The target was a bacterial protein of the autotransporter adhesin family, possibly a single domain of it. Its binding site was a face of β-strands rich in threonine, serine and glycine, bordered by a tyrosine-rich strand near the C-terminus.

Target sequence: MSKYGFDIINGEEVPQLVITENYEIIGKHLGTVHVEKGTLFIKGELSGTLVIYEGASVVINTGGKQSGTVSVYEGATIQIKGKLSGTSTIHSGAEIIIEENAEMTGTTTNNGLIIIRGVFSGATSGNGEFRVEGNGYIKEPIIRDGVYYYV

The starting design, a 65-residue minibinder: NKIRTFIFKSKDGKHTLVVVIVDGDMYNYVYNKDGKLILVDLQEDFPSDKVSKEQLQEFIDNFKL

Structure prediction before any mutation:
């Protein structure tokens, strides 16, 4: 019995993946991944929901990609050396690090800390900190007739 | 073309988020309390079956522009 339940993938129930020790995604993974302990390394592609709990971490390696949704809870971290896209929520006490030559895009609720050594873009909400370091930057929106465009 | 639309009103009543997904492109539109469009956000190649209504509601509830 899966602790977190099942995804429906191609009409079939697939248990959600639970990571409790160091683990690598090398190919393409579809579905929900929960990282409870240790470090998940994304060297290939994760397309789905990623949830990182207190004390756990994720590294998106160079060439690796996460797309879909991400939730980062207090005491958890993501280090991005590749690409992260989609809809993200960073809770208070959580951290994302965007390394040089890495990219984070999409729609982000930030209530924690996002360290930007690479590129961050997209619409944001929340009360968290964006800390730009080194050659990092936040892409500016196009502003036209009082409307912000993050394209 | 499959089109999916979601509407989220912020708890404080100040903003409305309208999400339109067309063939894996996710268009986010934010309106102020007077119904005026103030923000457009495009996510290309979004896996459309991975929409989290809970996260989108949280986004608009914490929106400040």
């Amino acid at each position: 019995m899966s602790k977190y339940g099942f995804d429906i993938i191609n009409g079939e129930e697939v248990p959600q993946l639970v990571i409790t020790e160091n683990y690598e995604i090398i190919g393409k993974h579809l579905g929900t991944v929960h990282v409870e302990k240790g470090t998940l390394f994304i060297k290939g592609e994760l397309s789905g929901t990623l949830v990182i709990y207190e004390g756990a971490s994720v590294v998106i390696n160079t060439g690796g990609k996460q797309s879909g949704t991400v939730s980062v809870y207090e005491g958890a971290t993501i280090q991005i050396k590749g690409k992260l896209s989609g809809t993200s929520t960073i809770h208070s006490g959580a951290e994302i690090i965007i390394e040089e030559n890495a990219e984070m895009t999409g729609t982000t609720t930030n209530n924690g800390l996002i360290i930007i050594r690479g590129v961050f873009s997209g619409a944001t909400s929340g009360n968290g900190e964006f800390r730009v370091e080194g050659n990092g930057y936040i892409k500016e929106p196009i502003i036209r007739d009082g409307v912000y465009y993050y394209v | 073309n499959k089109i999916r639309t979601f509407i989220f009103k912020s708890k404080d009543g100040k903003h409305t988020l309208v999400v339109v997904i067309v063939d894996g492109d996710m268009y986010n539109y934010v309106y102020n309390k007077d119904g005026k469009l103030i923000l457009v956000d495009l996510q290309e190649d979004f896996p459309s079956d991975k929409v989290s209504k809970e996260q989108l509601q949280e986004f608009i509830d914490n929106f400040k522009l």

All structures were models, and every effect on binding described here was computed rather than measured.

Initially, the binder's fourth strand paired through the backbones of I38, V40 and L42 with target Y148 and Y150. Binder N28, D41 and Q43 hydrogen-bonded to target T107. From the binder's helix, Q55 bonded to target V70, S71 and T89, while F59 lay across target T107, T108 and A123 to S125.

## Variant 1: strand and helix end

V40I with N62K underperformed the starting design in silico by a wide margin. The binder adopted a different pose, in which I40 kept its backbone pairing with target Y148 but lost that with Y150. Binder N62 had bonded backbone to backbone with target G126, whereas K62 found no steady partner. Either substitution could have caused the shift.

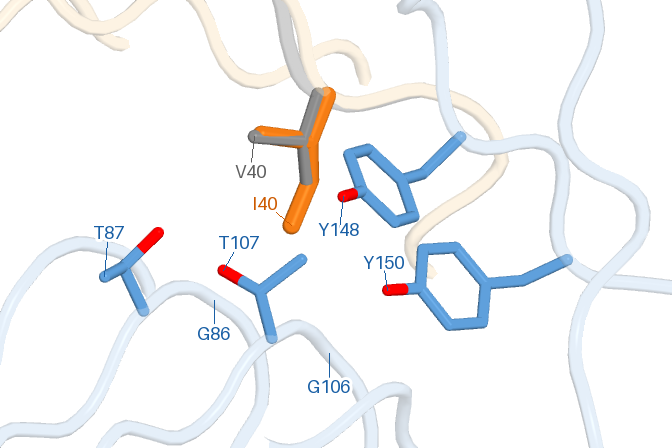
V40I near target G86, G106, Y148 and Y150, with the old binder laid onto the new pose (old side chain gray, new orange, target blue). Each close-up shows one of several predicted models, with close polar atoms joined by dashes; the text goes by what most predictions agree on, which may be fewer bonds.

## Variant 2: loop and helix

F46D and E58T together outperformed the starting design in silico and became the running best. Binder F46 had rested against target G68 and G86, and E58 against T109; their smaller replacements only grazed the surface. Binder P47 also lost touch with target G68. These thinner contacts did not explain the gain.

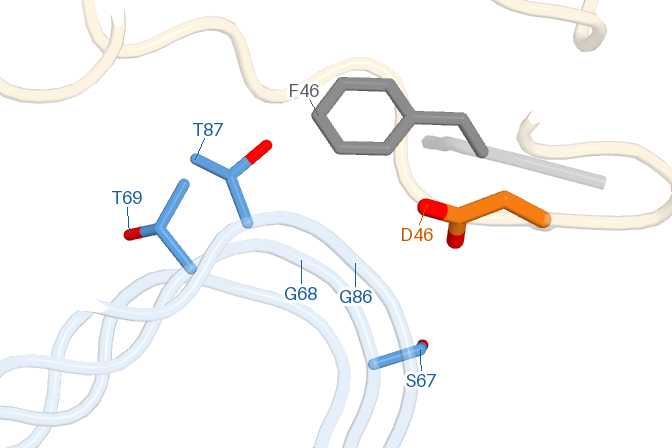
F46D beside target S67, G68 and G86.

## Variant 3: positions 42, 46 and 58

Combining L42V, D46E and T58L outperformed the running best in silico, and all were carried forward. One methylene longer than aspartate, binder E46 reached target S85 and the backbones of G68 and G86 with hydrogen bonds. L58 settled against target T109, whose methyl group offers a nonpolar contact, and V42 preserved the pairing with target Y150. Both new contacts plausibly helped.

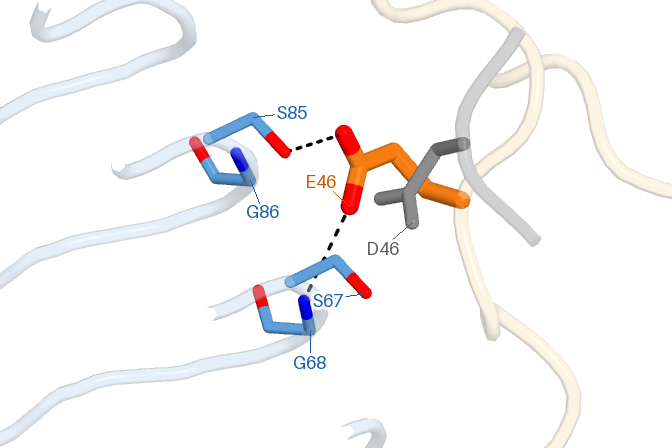
D46E among target G68, S85 and G86.

## Variant 4: aromatics and a shorter amide

The set D41W, Q55N, F59Y and L65Y underperformed heavily in silico. Binder N55 kept glutamine's hydrogen bonds, and Y59 added bonds to target T109 and T124. However, Y65 left target Y148 for T124, binder N28 lost target T107, and V42 lost its pairing with target Y150. Bulky W41 may have disturbed the strand, though it was not tested alone.

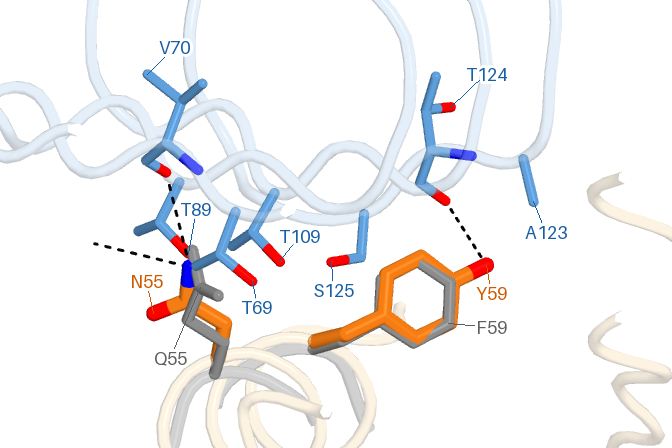
F59Y and Q55N facing target V70, T89, T109 and T124.

## Variant 5: exchanging polar and nonpolar groups

D41L, Q55L, F59H and K64Q produced a large underperformance in silico. The leucines stayed in contact but could not make side-chain hydrogen bonds, so those to target T107 and A123 (from binder 41) and V70, S71 and T89 (from 55) disappeared. H59 bonded to target T109 and S125 but covered less surface, and Q64 released target G126. Leaving target polar groups unsatisfied was a plausible cost.

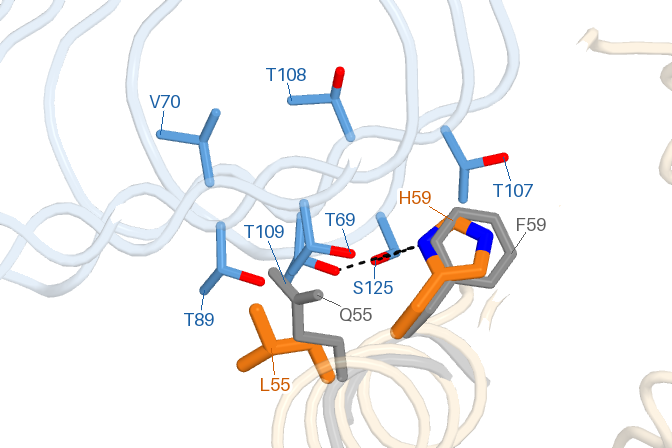
F59H and Q55L against target V70, T89, T109 and S125.

## Variant 6: smaller side chains

With L39A, V40A, D41S and Q55N, the design underperformed in silico. Binder L39 had nestled against target A123, Y148 and Y150, a patch alanine hardly reached, and S41 lacked aspartate's bonds to target T107 and A123. A40 and N55 retained their hydrogen bonds, which pointed tentatively to positions 39 and 41.

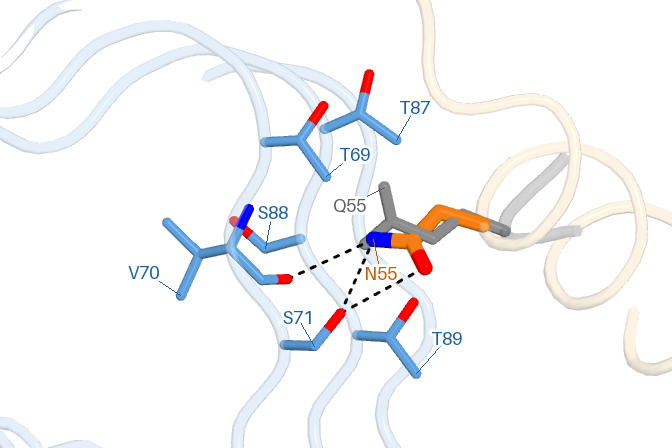
Q55N near target V70, S71 and T89.

## Variant 7: around target T107

V22I, N28H, D41F and E46D also underperformed the running best in silico. Binder position 22 stayed off the interface, and H28 still bonded to target T107. F41 traded hydrogen bonds for nonpolar contact, while the shorter D46 lost its hold on the target. As with tryptophan at 41, binder V42 unpaired from target Y150, suggesting that a large ring fitted poorly there.

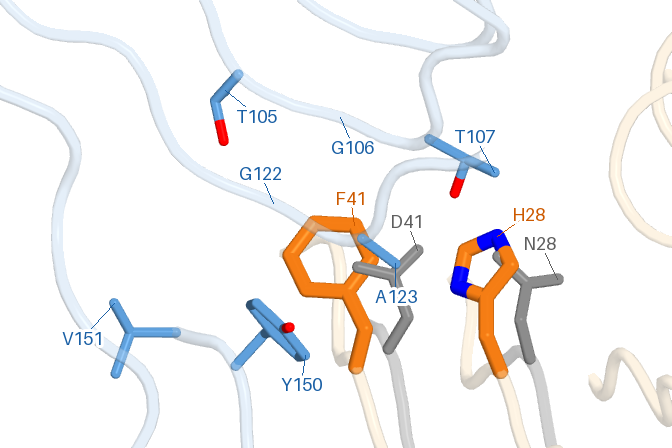
D41F and N28H around target T107, A123 and Y150.

## Variant 8: helix and flanking loops

L37D, Q55A, F63N and K64T underperformed severely in silico, and the binder could not be placed reliably. Previously, binder L37 and F63 had leaned on target V147 and S125, and K64 had bonded to target G126 and N127. Alanine could not reproduce Q55's side-chain bonds, but the individual costs remained unknown.

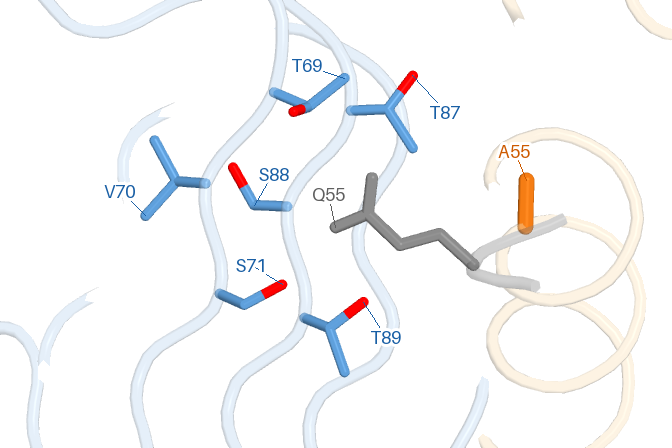
Q55A near target V70, S71 and T89, with the variant laid onto the earlier pose.

## Variant 9: proline and glycine

The combination L37I, Q55P, L58Y and K64G underperformed by far in silico, again without a trustworthy pose. Proline removed binder Q55's polar group and can distort a helix, while tyrosine added bulk where L58 had met target T109. Glycine may also have loosened the binder's tail.

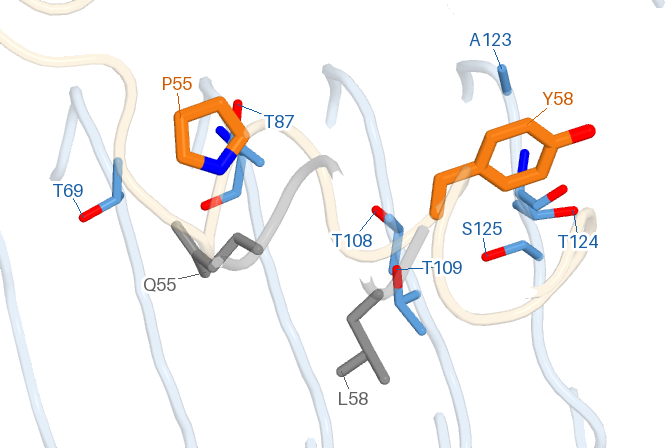
Q55P and L58Y near target T87 and T109, with the variant laid onto the earlier pose.

## Variant 10: loop and tail

P47E with K64N performed about level with the running best in silico and was not kept. Binder P47 had touched target S67 and G68, whereas E47 merely brushed target S47. N64 kept the bond to target G126 but not N127. The lost contacts appeared dispensable, unless the substitutions offset each other.

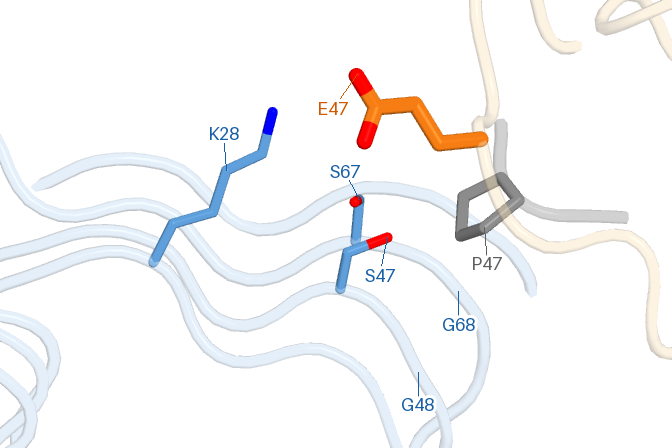
P47E beside target S47, S67 and G68.

## Variant 11: two leucines

L37Y and L65Q underperformed sharply in silico, leaving the pose uncertain. These binder leucines had covered target V147 and Y148, hydrophobic neighbours on the pairing strand. A larger ring at one and a polar amide at the other may have spoiled that fit.

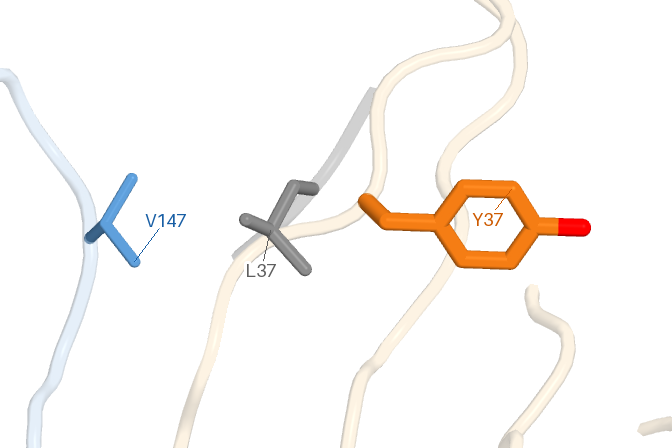
L37Y near target V147, with the variant laid onto the earlier pose.

## Variant 12: charges and the last residue

D25L, D41Q, E46K and L65M outperformed the running best in silico and replaced it. Binder Q41 gave up aspartate's bond to target T107 but kept that to the A123 backbone, lying against G106 and Y150. K46 exchanged glutamate's hydrogen bonds for contact with target S67, and nearby binder S48 engaged target L30 and S47. M65 still covered target Y148; L25 had no steady contact. Shedding negative charge may have suited this acidic target, but no substitution was isolated.

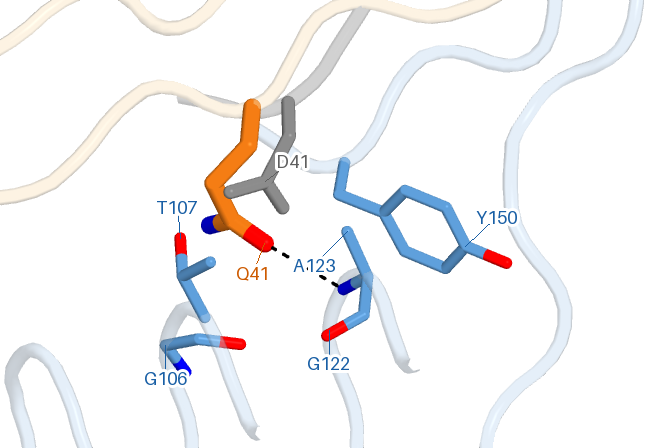
D41Q between target G106, A123 and Y150.

## Variant 13: hydrophobic exchanges

L39F plus F59M underperformed the new running best substantially in silico, with no dependable placement of the binder. Phenylalanine may have crowded binder L39's niche by target Y148 and Y150, while flexible methionine lacked the flat ring that had covered target T107 and A123 to S125. Hydrophobicity alone seemed insufficient.

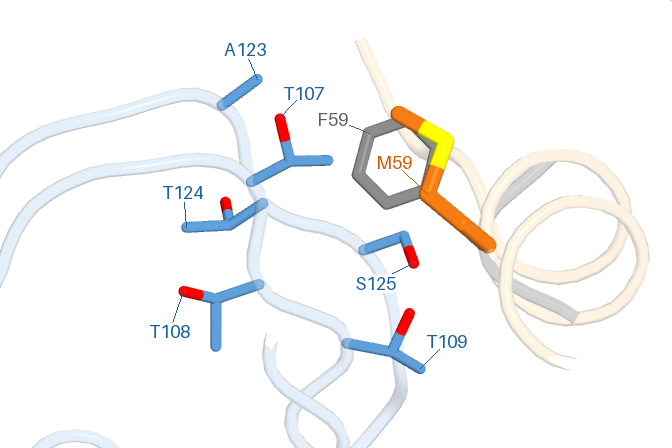
F59M over target T107, A123 and S125, with the variant laid onto the earlier pose.

## Variant 14: positions 4, 42 and 52

R4E, V42I and S52D underperformed in silico. Binder position 4 remained off the interface, I42 matched valine's contacts with target Y150 and V151, and D52 pressed closer to target T69. Binder S48, however, lost target L30 and S47, and D49 lost target G48. Loop displacement or the added negative charge might have been responsible.

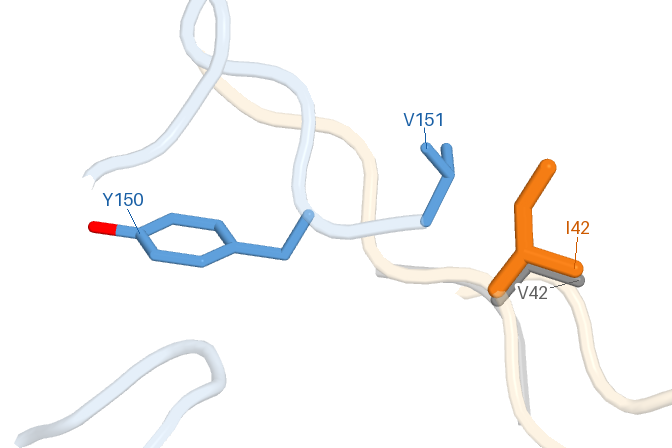
V42I alongside target Y150 and V151.

## Variant 15: threonines at the interface

Q43T, Q55T, K64T and M65F underperformed strongly in silico. Threonine, though polar, was apparently too short: binder 43 lost its bonds to target T87 and T107, 55 those to V70 and S71, and 64 those to G126 and N127. F65 stayed against target Y148, and a new salt bridge from binder E44 to target K65 did not compensate.

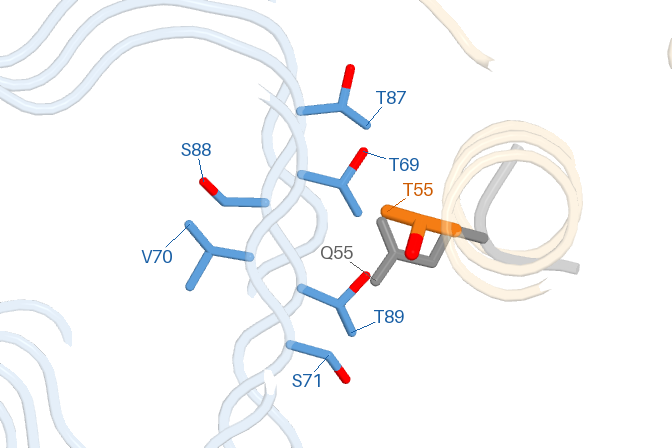
Q55T facing target T69, V70, S71 and T87.

## Variant 16: strand and following loop

For L39M, Q43N, K46N and S48R, the in silico underperformance was large. Binder M39 no longer touched target Y148, N43 held target T107 but missed T87, and N46 only skimmed the surface. R48 reached target I9 but lost the bond to S47, and binder D49 lost bonds to target T49 and T69. Strand and loop both appeared less well seated.

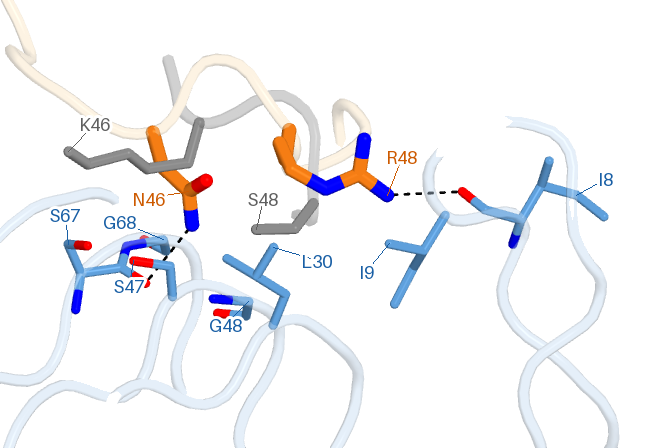
S48R and K46N near target I9, L30, S47 and S67.

## Variant 17: positions 28, 36 and 41

N28A, K36Q and Q41S underperformed greatly in silico and yielded no credible pose. Binder K36 had made no steady contact, so likelier causes were removing N28's amide, which had bonded to target T107, and shortening Q41, which had reached target A123.

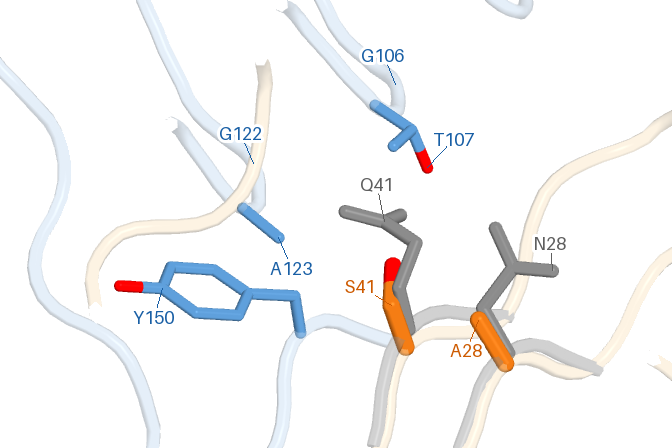
Q41S and N28A near target T107, A123 and Y150, with the variant laid onto the earlier pose.

## What the target favors

Variant 12 was the overall best, far outperforming the start in silico with a confidently predicted interface. It carried D25L, D41Q, L42V, F46K, E58L and L65M.

Final sequence: NKIRTFIFKSKDGKHTLVVVIVDGLMYNYVYNKDGKLILVQVQEDKPSDKVSKEQLQLFIDNFKM

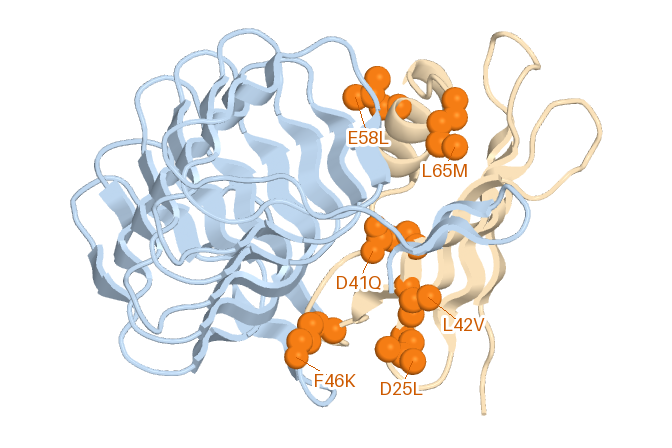
The final complex, with the target pale blue, the binder pale orange and side chains differing from the start as orange spheres.

The predictions favored a binder strand paired with target Y148 and Y150 through positions 38, 40 and 42, with leucine at 37 and 39 and leucine or methionine at 65 covering the adjoining hydrophobic patch. Across the hydroxyl-rich face, they favored amides with sufficient reach: N28 and Q43 for target T107, Q41 for the A123 backbone, and Q55 for V70 and S71.

The best model also laid binder F59 over target A123 to S125, L58 against T109, and N62 and K64 along G126. Its loop at 48 to 50 bonded to target S47, T49 and T69, with a salt bridge from binder K50 to target D7. Position 46 accommodated either charge.

The predictions disfavored variants with large rings or serine at 41, shorter side chains at 43, or replacements at 39, 55 or 59. Because substitutions always came in groups, these preferences remained inferences about predicted binding.